# Side-chain substitutions in a minibinder for repressor protein C

The target is repressor protein C from Enterobacterales.

Target sequence: MNMSQKIRAIRKAEGLTQIKFCELTNIPLGTLKNYEGDHSSPGLSTILQITNHPKFEKYTLWLMTDKTAPESGQISPTLSPDGAEHKMSHHLGRKTG

Starting binder sequence: SQEEEEDLAMDPAERRRVVREVMDYLEKNFAKYNKPALARLAEELKKNPVKAYTLYRAMKKDQ

Folding the sequences together gives this model.
């Protein structure tokens, strides 16, 4: 995945429209549309507008390196095929086990 | 190891400079509550010059 594809994955995993994502990150909408349409790649200041936001800081390591560190709270946007377990409250069901 | 040296086929001096500049930028501009991610990022970028260069080019777009 390139950087723009990863940003889109974060937005979709949080269930956000482009408009709402831009409101949270303070990224201009036209700028985000250019990234997600592969017309330009984001600068590092834009990447930091995302990673410096409390809602998205948990994706920082993955966005920059493709690595995760769940013990440190650093995750990727797609964790499980559960469908409702993105950034959940650790209410991970071990019901069967 | 030889695989590690092949992954680092780029000019070693330039690679070290790229990592240094990226980490300096991140340390100055990263929110302070992201400290654990900064330490791990430094480690990963030293091992992965391609990723360091990707961030370096993103940094240069801001300049």

All structures and binding outcomes described here come from prediction, and none has been measured.

## Trial 1: F30K and Y33A

The starting binder is the first reference, the design a variant must beat. In its loop, F30K replaces a ring lying against target L48, T60 and M64, and Y33A removes one touching target N52 and E57. Interaction with the target is predicted to be strongly disfavoured. No reliable bound arrangement emerges. A charge on a largely nonpolar patch is a plausible cause, though either substitution could be responsible.

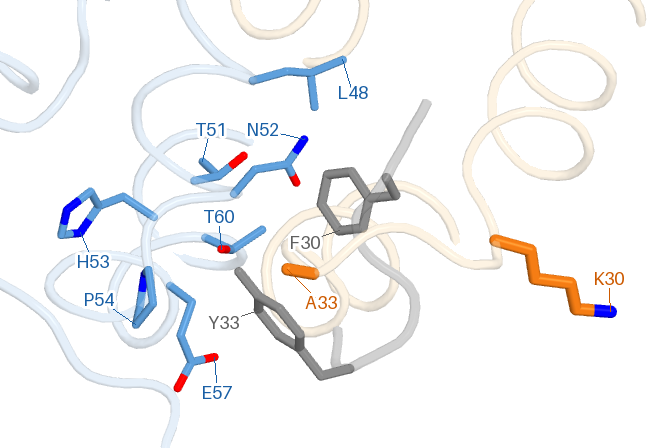
F30K and Y33A overlaid on the reference pose near target L48, N52, E57 and T60, with old side chains gray, new ones orange and target residues blue. Dashes in these pictures mark polar contacts in a single prediction; some don't hold up in repeat predictions, and the text doesn't count them.

## Trial 2: Y33W and L41F

Y33W enlarges a residue that hydrogen-bonds to the target's N52 backbone, and L41F one that rests on target L61 and M64. Predicted affinity falls sharply. The tryptophan meets target E57 and T60 but lacks that bond, while the phenylalanine adds target T60 and T65. Binder N34 loses its bond to target T51, suggesting that the larger rings displace the loop.

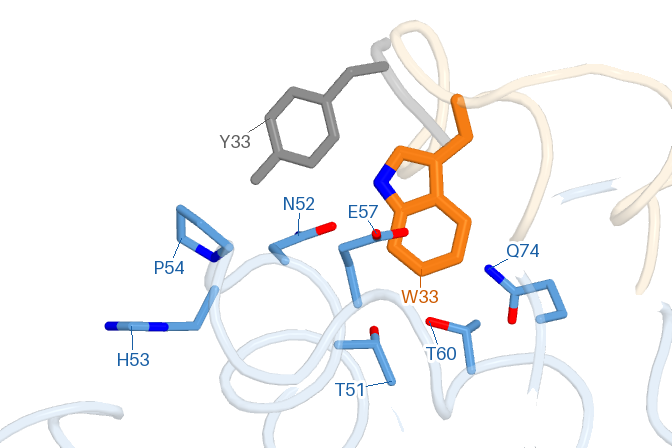
Y33W beside target N52, E57 and T60.

## Trial 3: L41H

L41H alone changes the helix 3 leucine that touches target L61 and M64. The variant behaves in prediction as a severely compromised binder. It cannot be placed on the target with confidence, probably because a polar ring suits these greasy neighbours poorly.

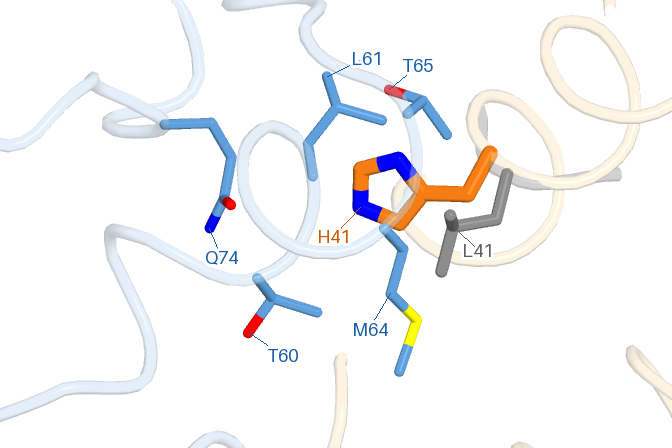
L41H overlaid on the reference pose near target L61, M64 and T65.

## Trial 4: F30M and L41I

F30M puts a flexible chain where the ring meets target L48, T60 and M64, and L41I moves the branch point of the residue facing target L61 and M64. The variant is predicted to bind more strongly and becomes the reference. The methionine keeps target L48, and the isoleucine shifts to target T65. These sparser contacts do not explain the gain, and neither substitution can be credited alone.

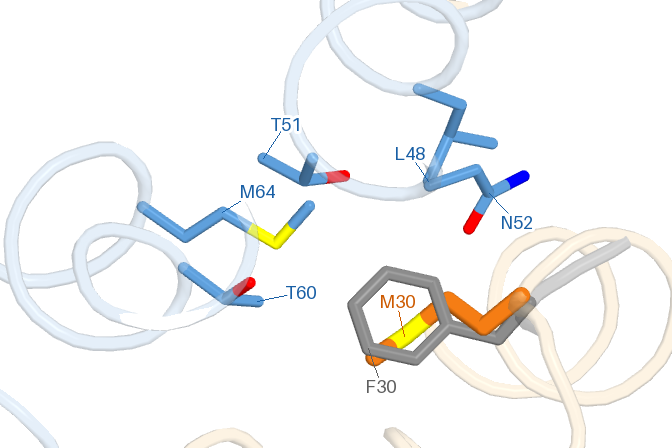
F30M beside target L48, T60 and M64.

## Trial 5: N34M and L55Y

N34M removes a loop amide that hydrogen-bonds to target T60 and the T51 backbone. L55Y enlarges a helix 4 residue seated on target M64. Modelled interaction is heavily disfavoured. The methionine offers only packing, while the tyrosine reaches target M3, L44 and I47 and bonds to the target backbone at L63 and M64. Binder A58 loses its backbone bond to target L44, so the new contacts may come at the expense of better ones.

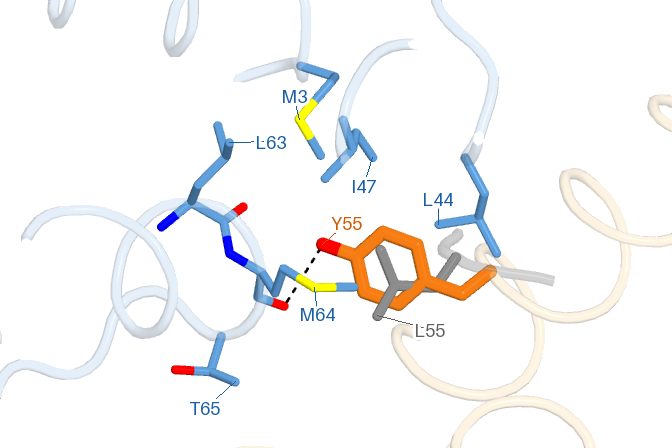
L55Y among target M3, L44, I47, L63 and M64.

## Trial 6: L26Y

L26Y alters a helix 2 leucine that touches target L44, L48 and M64. Predicted affinity is about the same, and the reference stands. The tyrosine keeps target L48 and M64 and exchanges L44 for a hydrogen bond to T51, apparently an even trade.

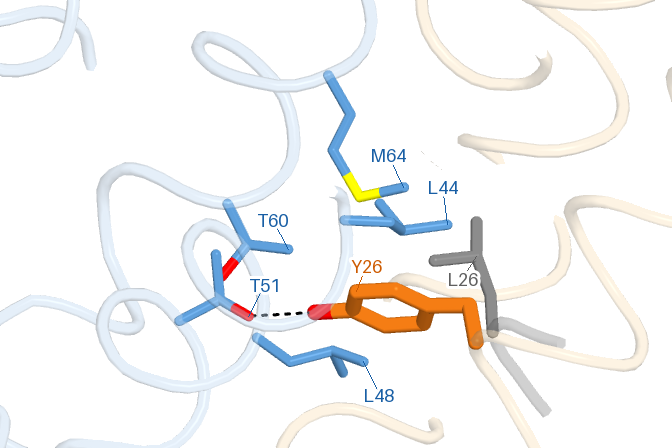
L26Y near target L44, L48, T51 and M64.

## Trial 7: E44G

E44G removes a helix 3 side chain lying along target T65 and K67. The variant is modelled as roughly equivalent to the reference and is not kept. Glycine only grazes those residues, while binder I41 and L45 gain contact with target M64 and T65, respectively. The glutamate seems dispensable, perhaps because its neighbours compensate.

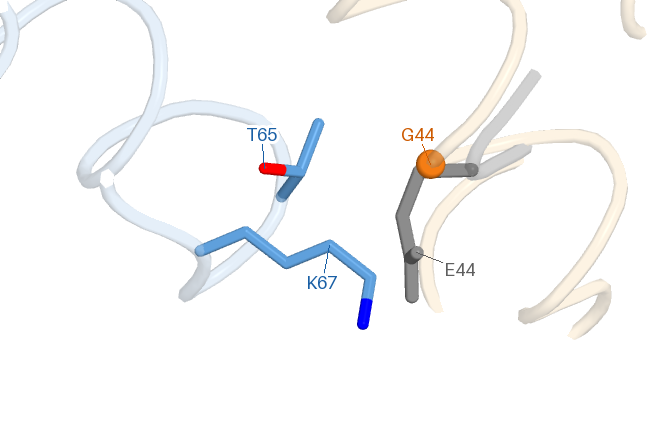
E44G opposite target T65 and K67.

## Trial 8: I41Q

I41Q puts an amide in place of the isoleucine touching target T65. The variant is predicted to bind far less strongly than the reference. No dependable complex is obtained. Together with L41H, this suggests that the position needs a nonpolar side chain, since burying a polar group means stripping away its water.

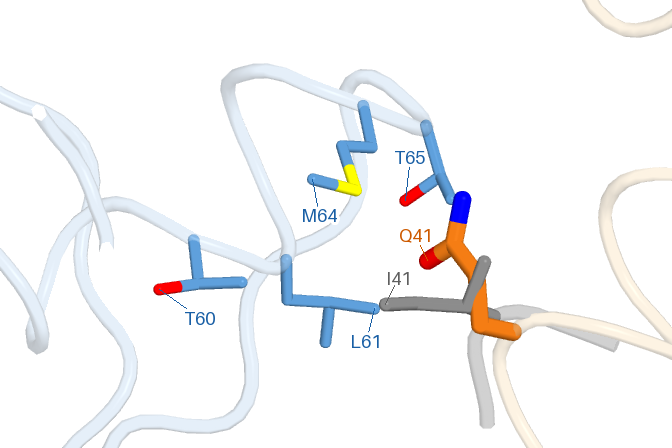
I41Q overlaid on the reference pose near target L61, M64 and T65.

## Trial 9: A42R

A42R adds a long, charged side chain at a helix 3 position with no lasting target contact. Interaction is predicted to be favoured, and the variant becomes the reference. The arginine also stays clear of the target, so contacts do not explain the result. An effect on the binder's own helix or overall charge is possible.

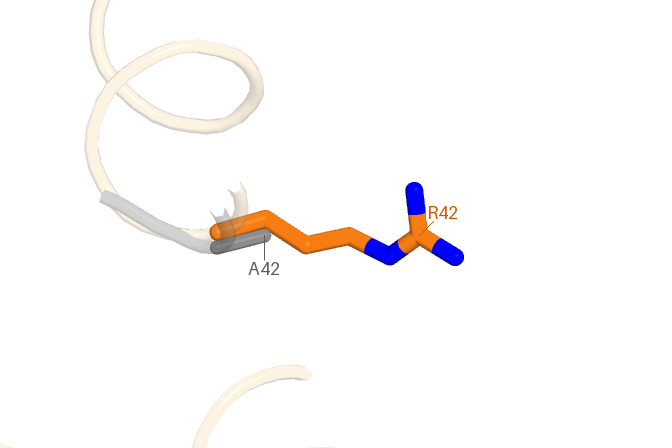
A42R, with no target residue near enough to be drawn.

## Trial 10: A31H and L45A

A31H enlarges a loop residue held to target N52 by packing and a backbone hydrogen bond. L45A trims a helix 3 leucine that skims target M64 and T65. Computed affinity decreases. The histidine preserves the links to target N52, but the new alanine is out of reach, and binder Y33 and K61 lose hydrogen bonds to target N52 and S41, respectively. Either loop crowding or lost support from the leucine could account for this.

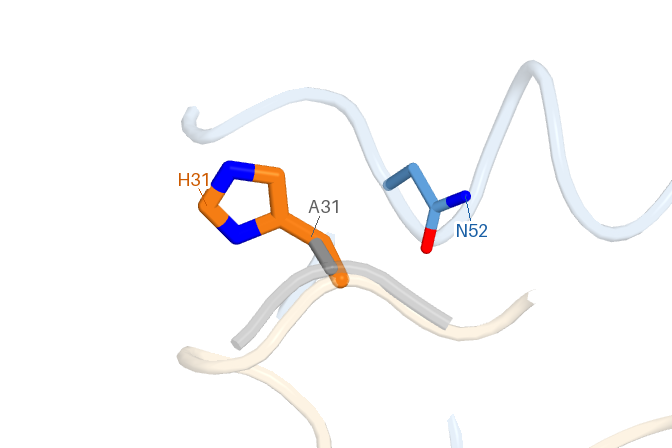
A31H beside target N52.

## Trial 11: N29I and M30N

N29I changes a helix 2 residue whose backbone bonds to target N52, and M30N a methionine now only brushing target L48, N52 and T60. The variant is modelled as a much poorer binder. The isoleucine keeps the bond and gains target L48, the asparagine makes only faint contact, and binder A31 no longer rests against target N52. Polarity at position 30 may unsettle the loop, although its effect is not isolated.

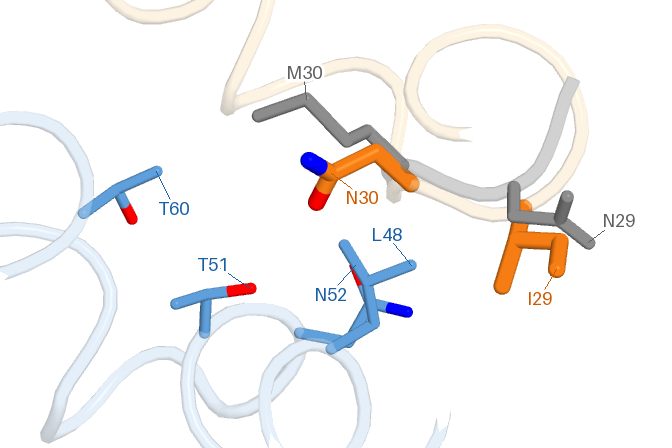
N29I and M30N near target L48, T51, N52 and T60.

## Trial 12: A31S and E44F

A31S adds a hydroxyl to the residue touching target N52, and E44F makes the one on target T65 and K67 aromatic. The variant is expected to bind less strongly than the reference. Both positions keep their partners, but binder Y33 loses its bond to target N52 and binder K51 leaves target T65. A new salt bridge from binder R40 to target E71 apparently fails to compensate.

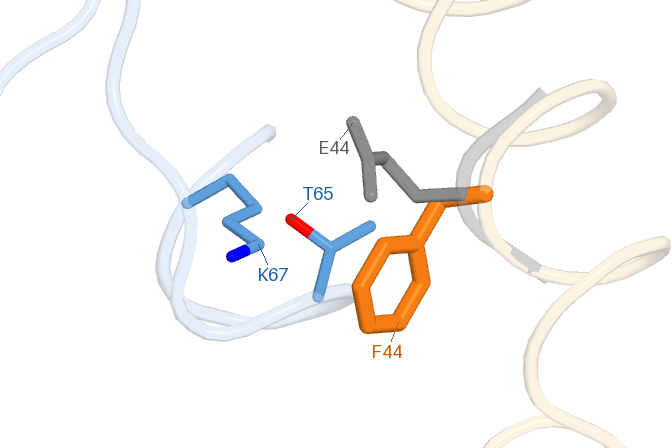
E44F opposite target T65 and K67.

## Trial 13: M30Q and A31L

M30Q makes the residue skirting target L48, N52 and T60 polar, and A31L enlarges its neighbour on target N52. Predicted interaction is disfavoured. Contacts at both positions change little, yet binder Y33 loses its links to target N52, P54 and E57. The cost may lie in the shape of the loop.

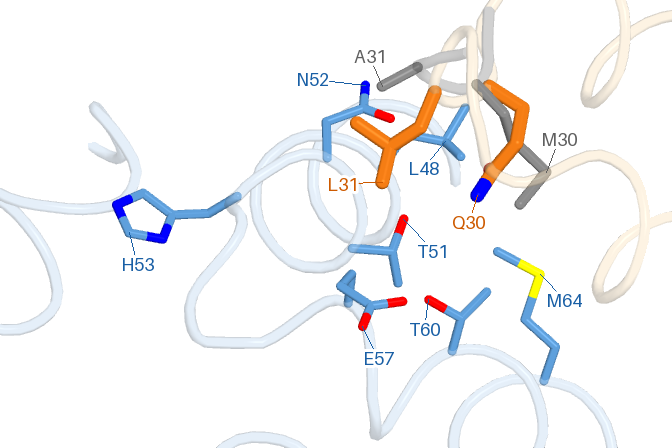
M30Q and A31L near target L48, T51 and N52.

## Trial 14: Y25F and L55R

Y25F removes the hydroxyl from a helix 2 ring on target L44 and L48, and L55R puts a charge on the residue covering target M64. Predicted affinity drops steeply. The phenylalanine retains both leucines. The arginine bonds to the target's M64 backbone and pairs with D66, but also approaches the positive charge of target K6. Repulsion and partial burial of the charge probably outweigh the salt bridge, though Y25F may contribute.

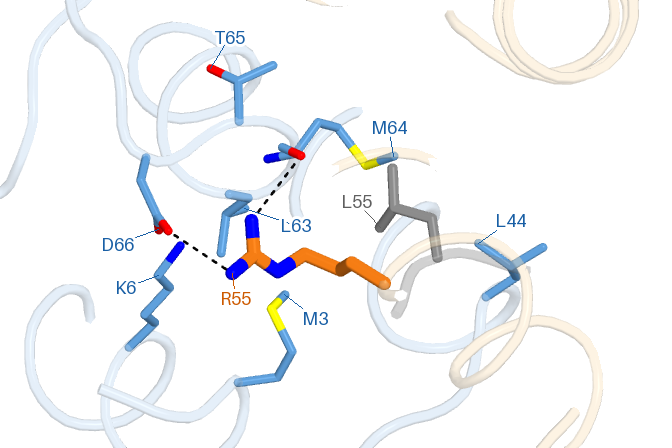
L55R among target M3, K6, M64 and D66.

## Trial 15: E44D and L55F

E44D shortens the acid beside target T65 and K67, and L55F replaces the leucine on target M64. The variant behaves computationally as a weaker binder. The aspartate forms a salt bridge with target K67 and the phenylalanine adds target M3 and L44, while binder K51 loses target T65. The contacts give no clear cause, but the result fits a preference for leucine over bulkier residues at position 55.

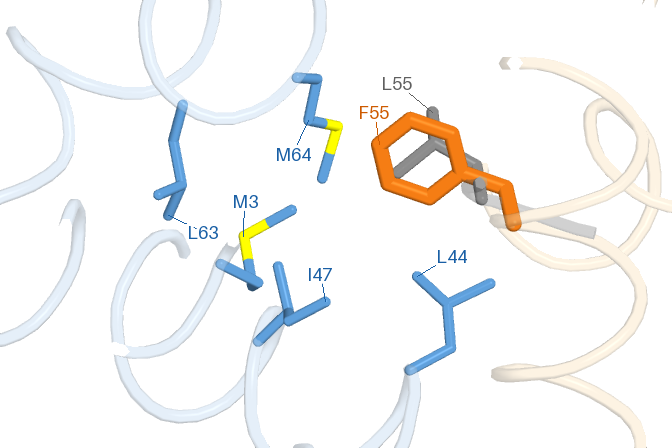
L55F near target M3, L44 and M64.

## Trial 16: A58M and K61A

In helix 4, A58M lengthens a residue set against target G43 and L44, and K61A removes a lysine that hydrogen-bonds to target S41 and touches G43. Predicted binding is weaker than that of the reference. The methionine keeps the backbone bond to target L44 and adds M3 and I47, whereas the alanine makes no stable contact. Extra nonpolar packing may be a poor substitute for the lysine's hydrogen bonds.

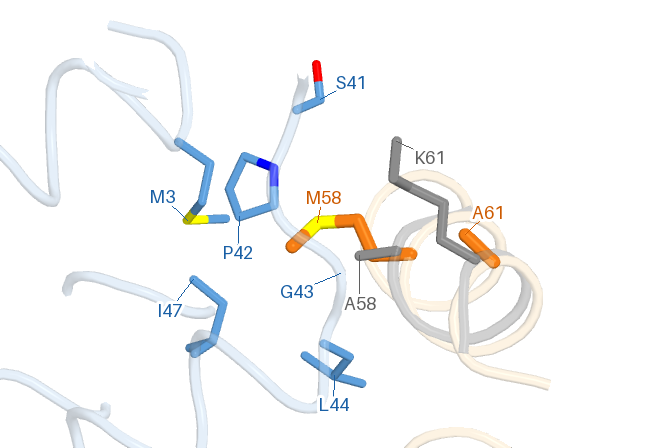
A58M and K61A near target M3, S41, G43, L44 and I47.

## Trial 17: E44S and M59L

E44S shortens the residue on target T65 and K67, and M59L introduces a branch in the helix 4 residue touching target L44. Interaction is computed to be disfavoured. The serine keeps only target T65, and the leucine still meets target L44. Because glycine is tolerated at position 44, the shape of the leucine is a reasonable suspect, though an unproven one.

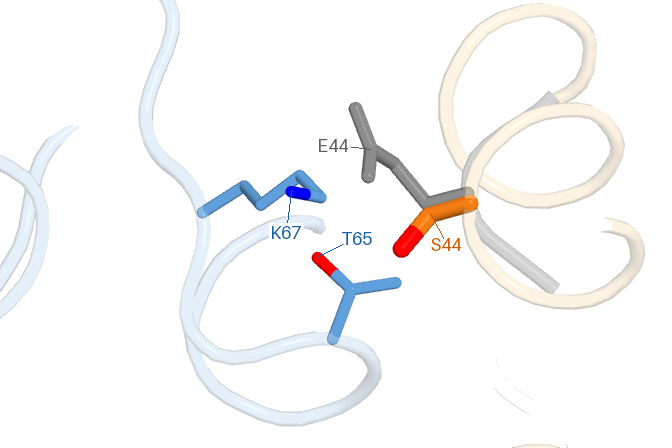
E44S opposite target T65 and K67.

## Trial 18: K51Y and A58R

K51Y replaces a helix 4 lysine against target T65 and D66, and A58R the alanine against target G43 and L44. Modelled affinity decreases. The tyrosine keeps the same neighbours. The arginine hydrogen-bonds to target S41 and the P42 backbone, while binder K61 loses a bond to target S41 and its packing on G43. The two basic side chains may compete for one site.

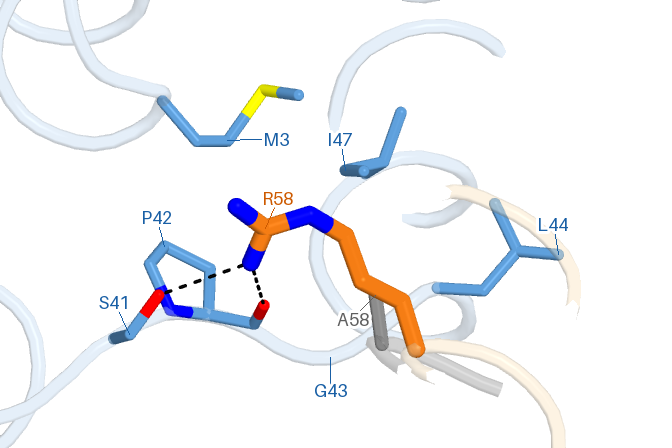
A58R near target S41, P42, G43 and L44.

## Trial 19: D7A and A37L

D7A removes a helix 1 charge with no persistent target contact, and A37L extends a helix 3 residue that scarcely reaches target T60. The variant behaves in prediction as an improved binder and becomes the reference. The leucine settles against target T60, L61 and Q74, although binder Y33 loses its links to target N52, P54 and E57. Position 7 remains off the interface, so the new packing is the likelier cause, but the two substitutions are not tested apart.

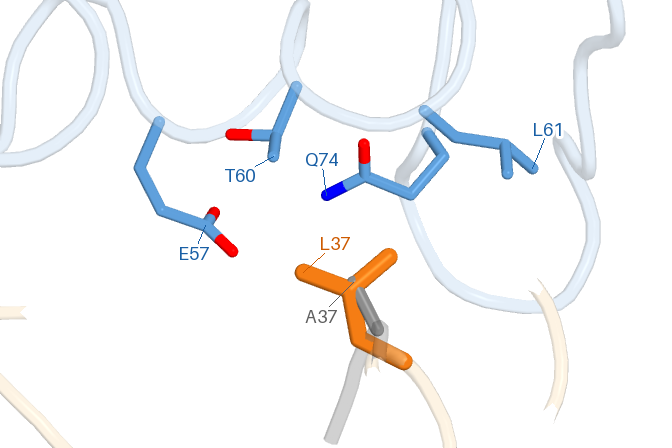
A37L beside target T60, L61 and Q74.

## The design with D7A, F30M, A37L, L41I and A42R

The best design of the series carries these five substitutions. Its interface is confidently modelled, and it is predicted to bind far better than the starting binder.

Final sequence: SQEEEEALAMDPAERRRVVREVMDYLEKNMAKYNKPLLARIREELKKNPVKAYTLYRAMKKDQ

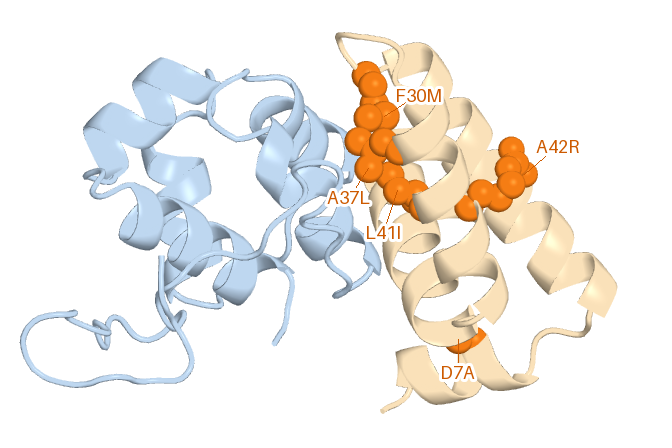
The whole final complex, with the target pale blue, the binder pale orange and the side chains that differ from the start as orange spheres.

## What the target wants from a binder

The predictions favour nonpolar cover for target L44, L48 and M64, supplied by binder Y25, L26, L55, A58 and M59, with binder L37 extending it to target T60 and L61. Position 26 also accepts tyrosine. Position 41 favours an aliphatic residue even though it makes little direct contact in the final model: histidine and glutamine are each very costly on their own.

Hydrogen bonds flank this patch. The backbone of binder N29 and A31 engages target N52, binder K61 bonds to target S41, and binder A58 and D62 bond to the target backbone at L44, with D62 also holding target S45. Binder K51 pairs with target D66. The side chain of binder E44 appears optional, while arginine is favoured over alanine at position 42 without touching the target.

The predictions discourage polar residues at binder position 30, anything larger than alanine at 31 or 58, and aromatic residues or arginine at 55, though this evidence comes from paired substitutions. Added contacts often accompany weaker predicted binding, so a larger side chain is best judged by what it displaces as well as by what it reaches.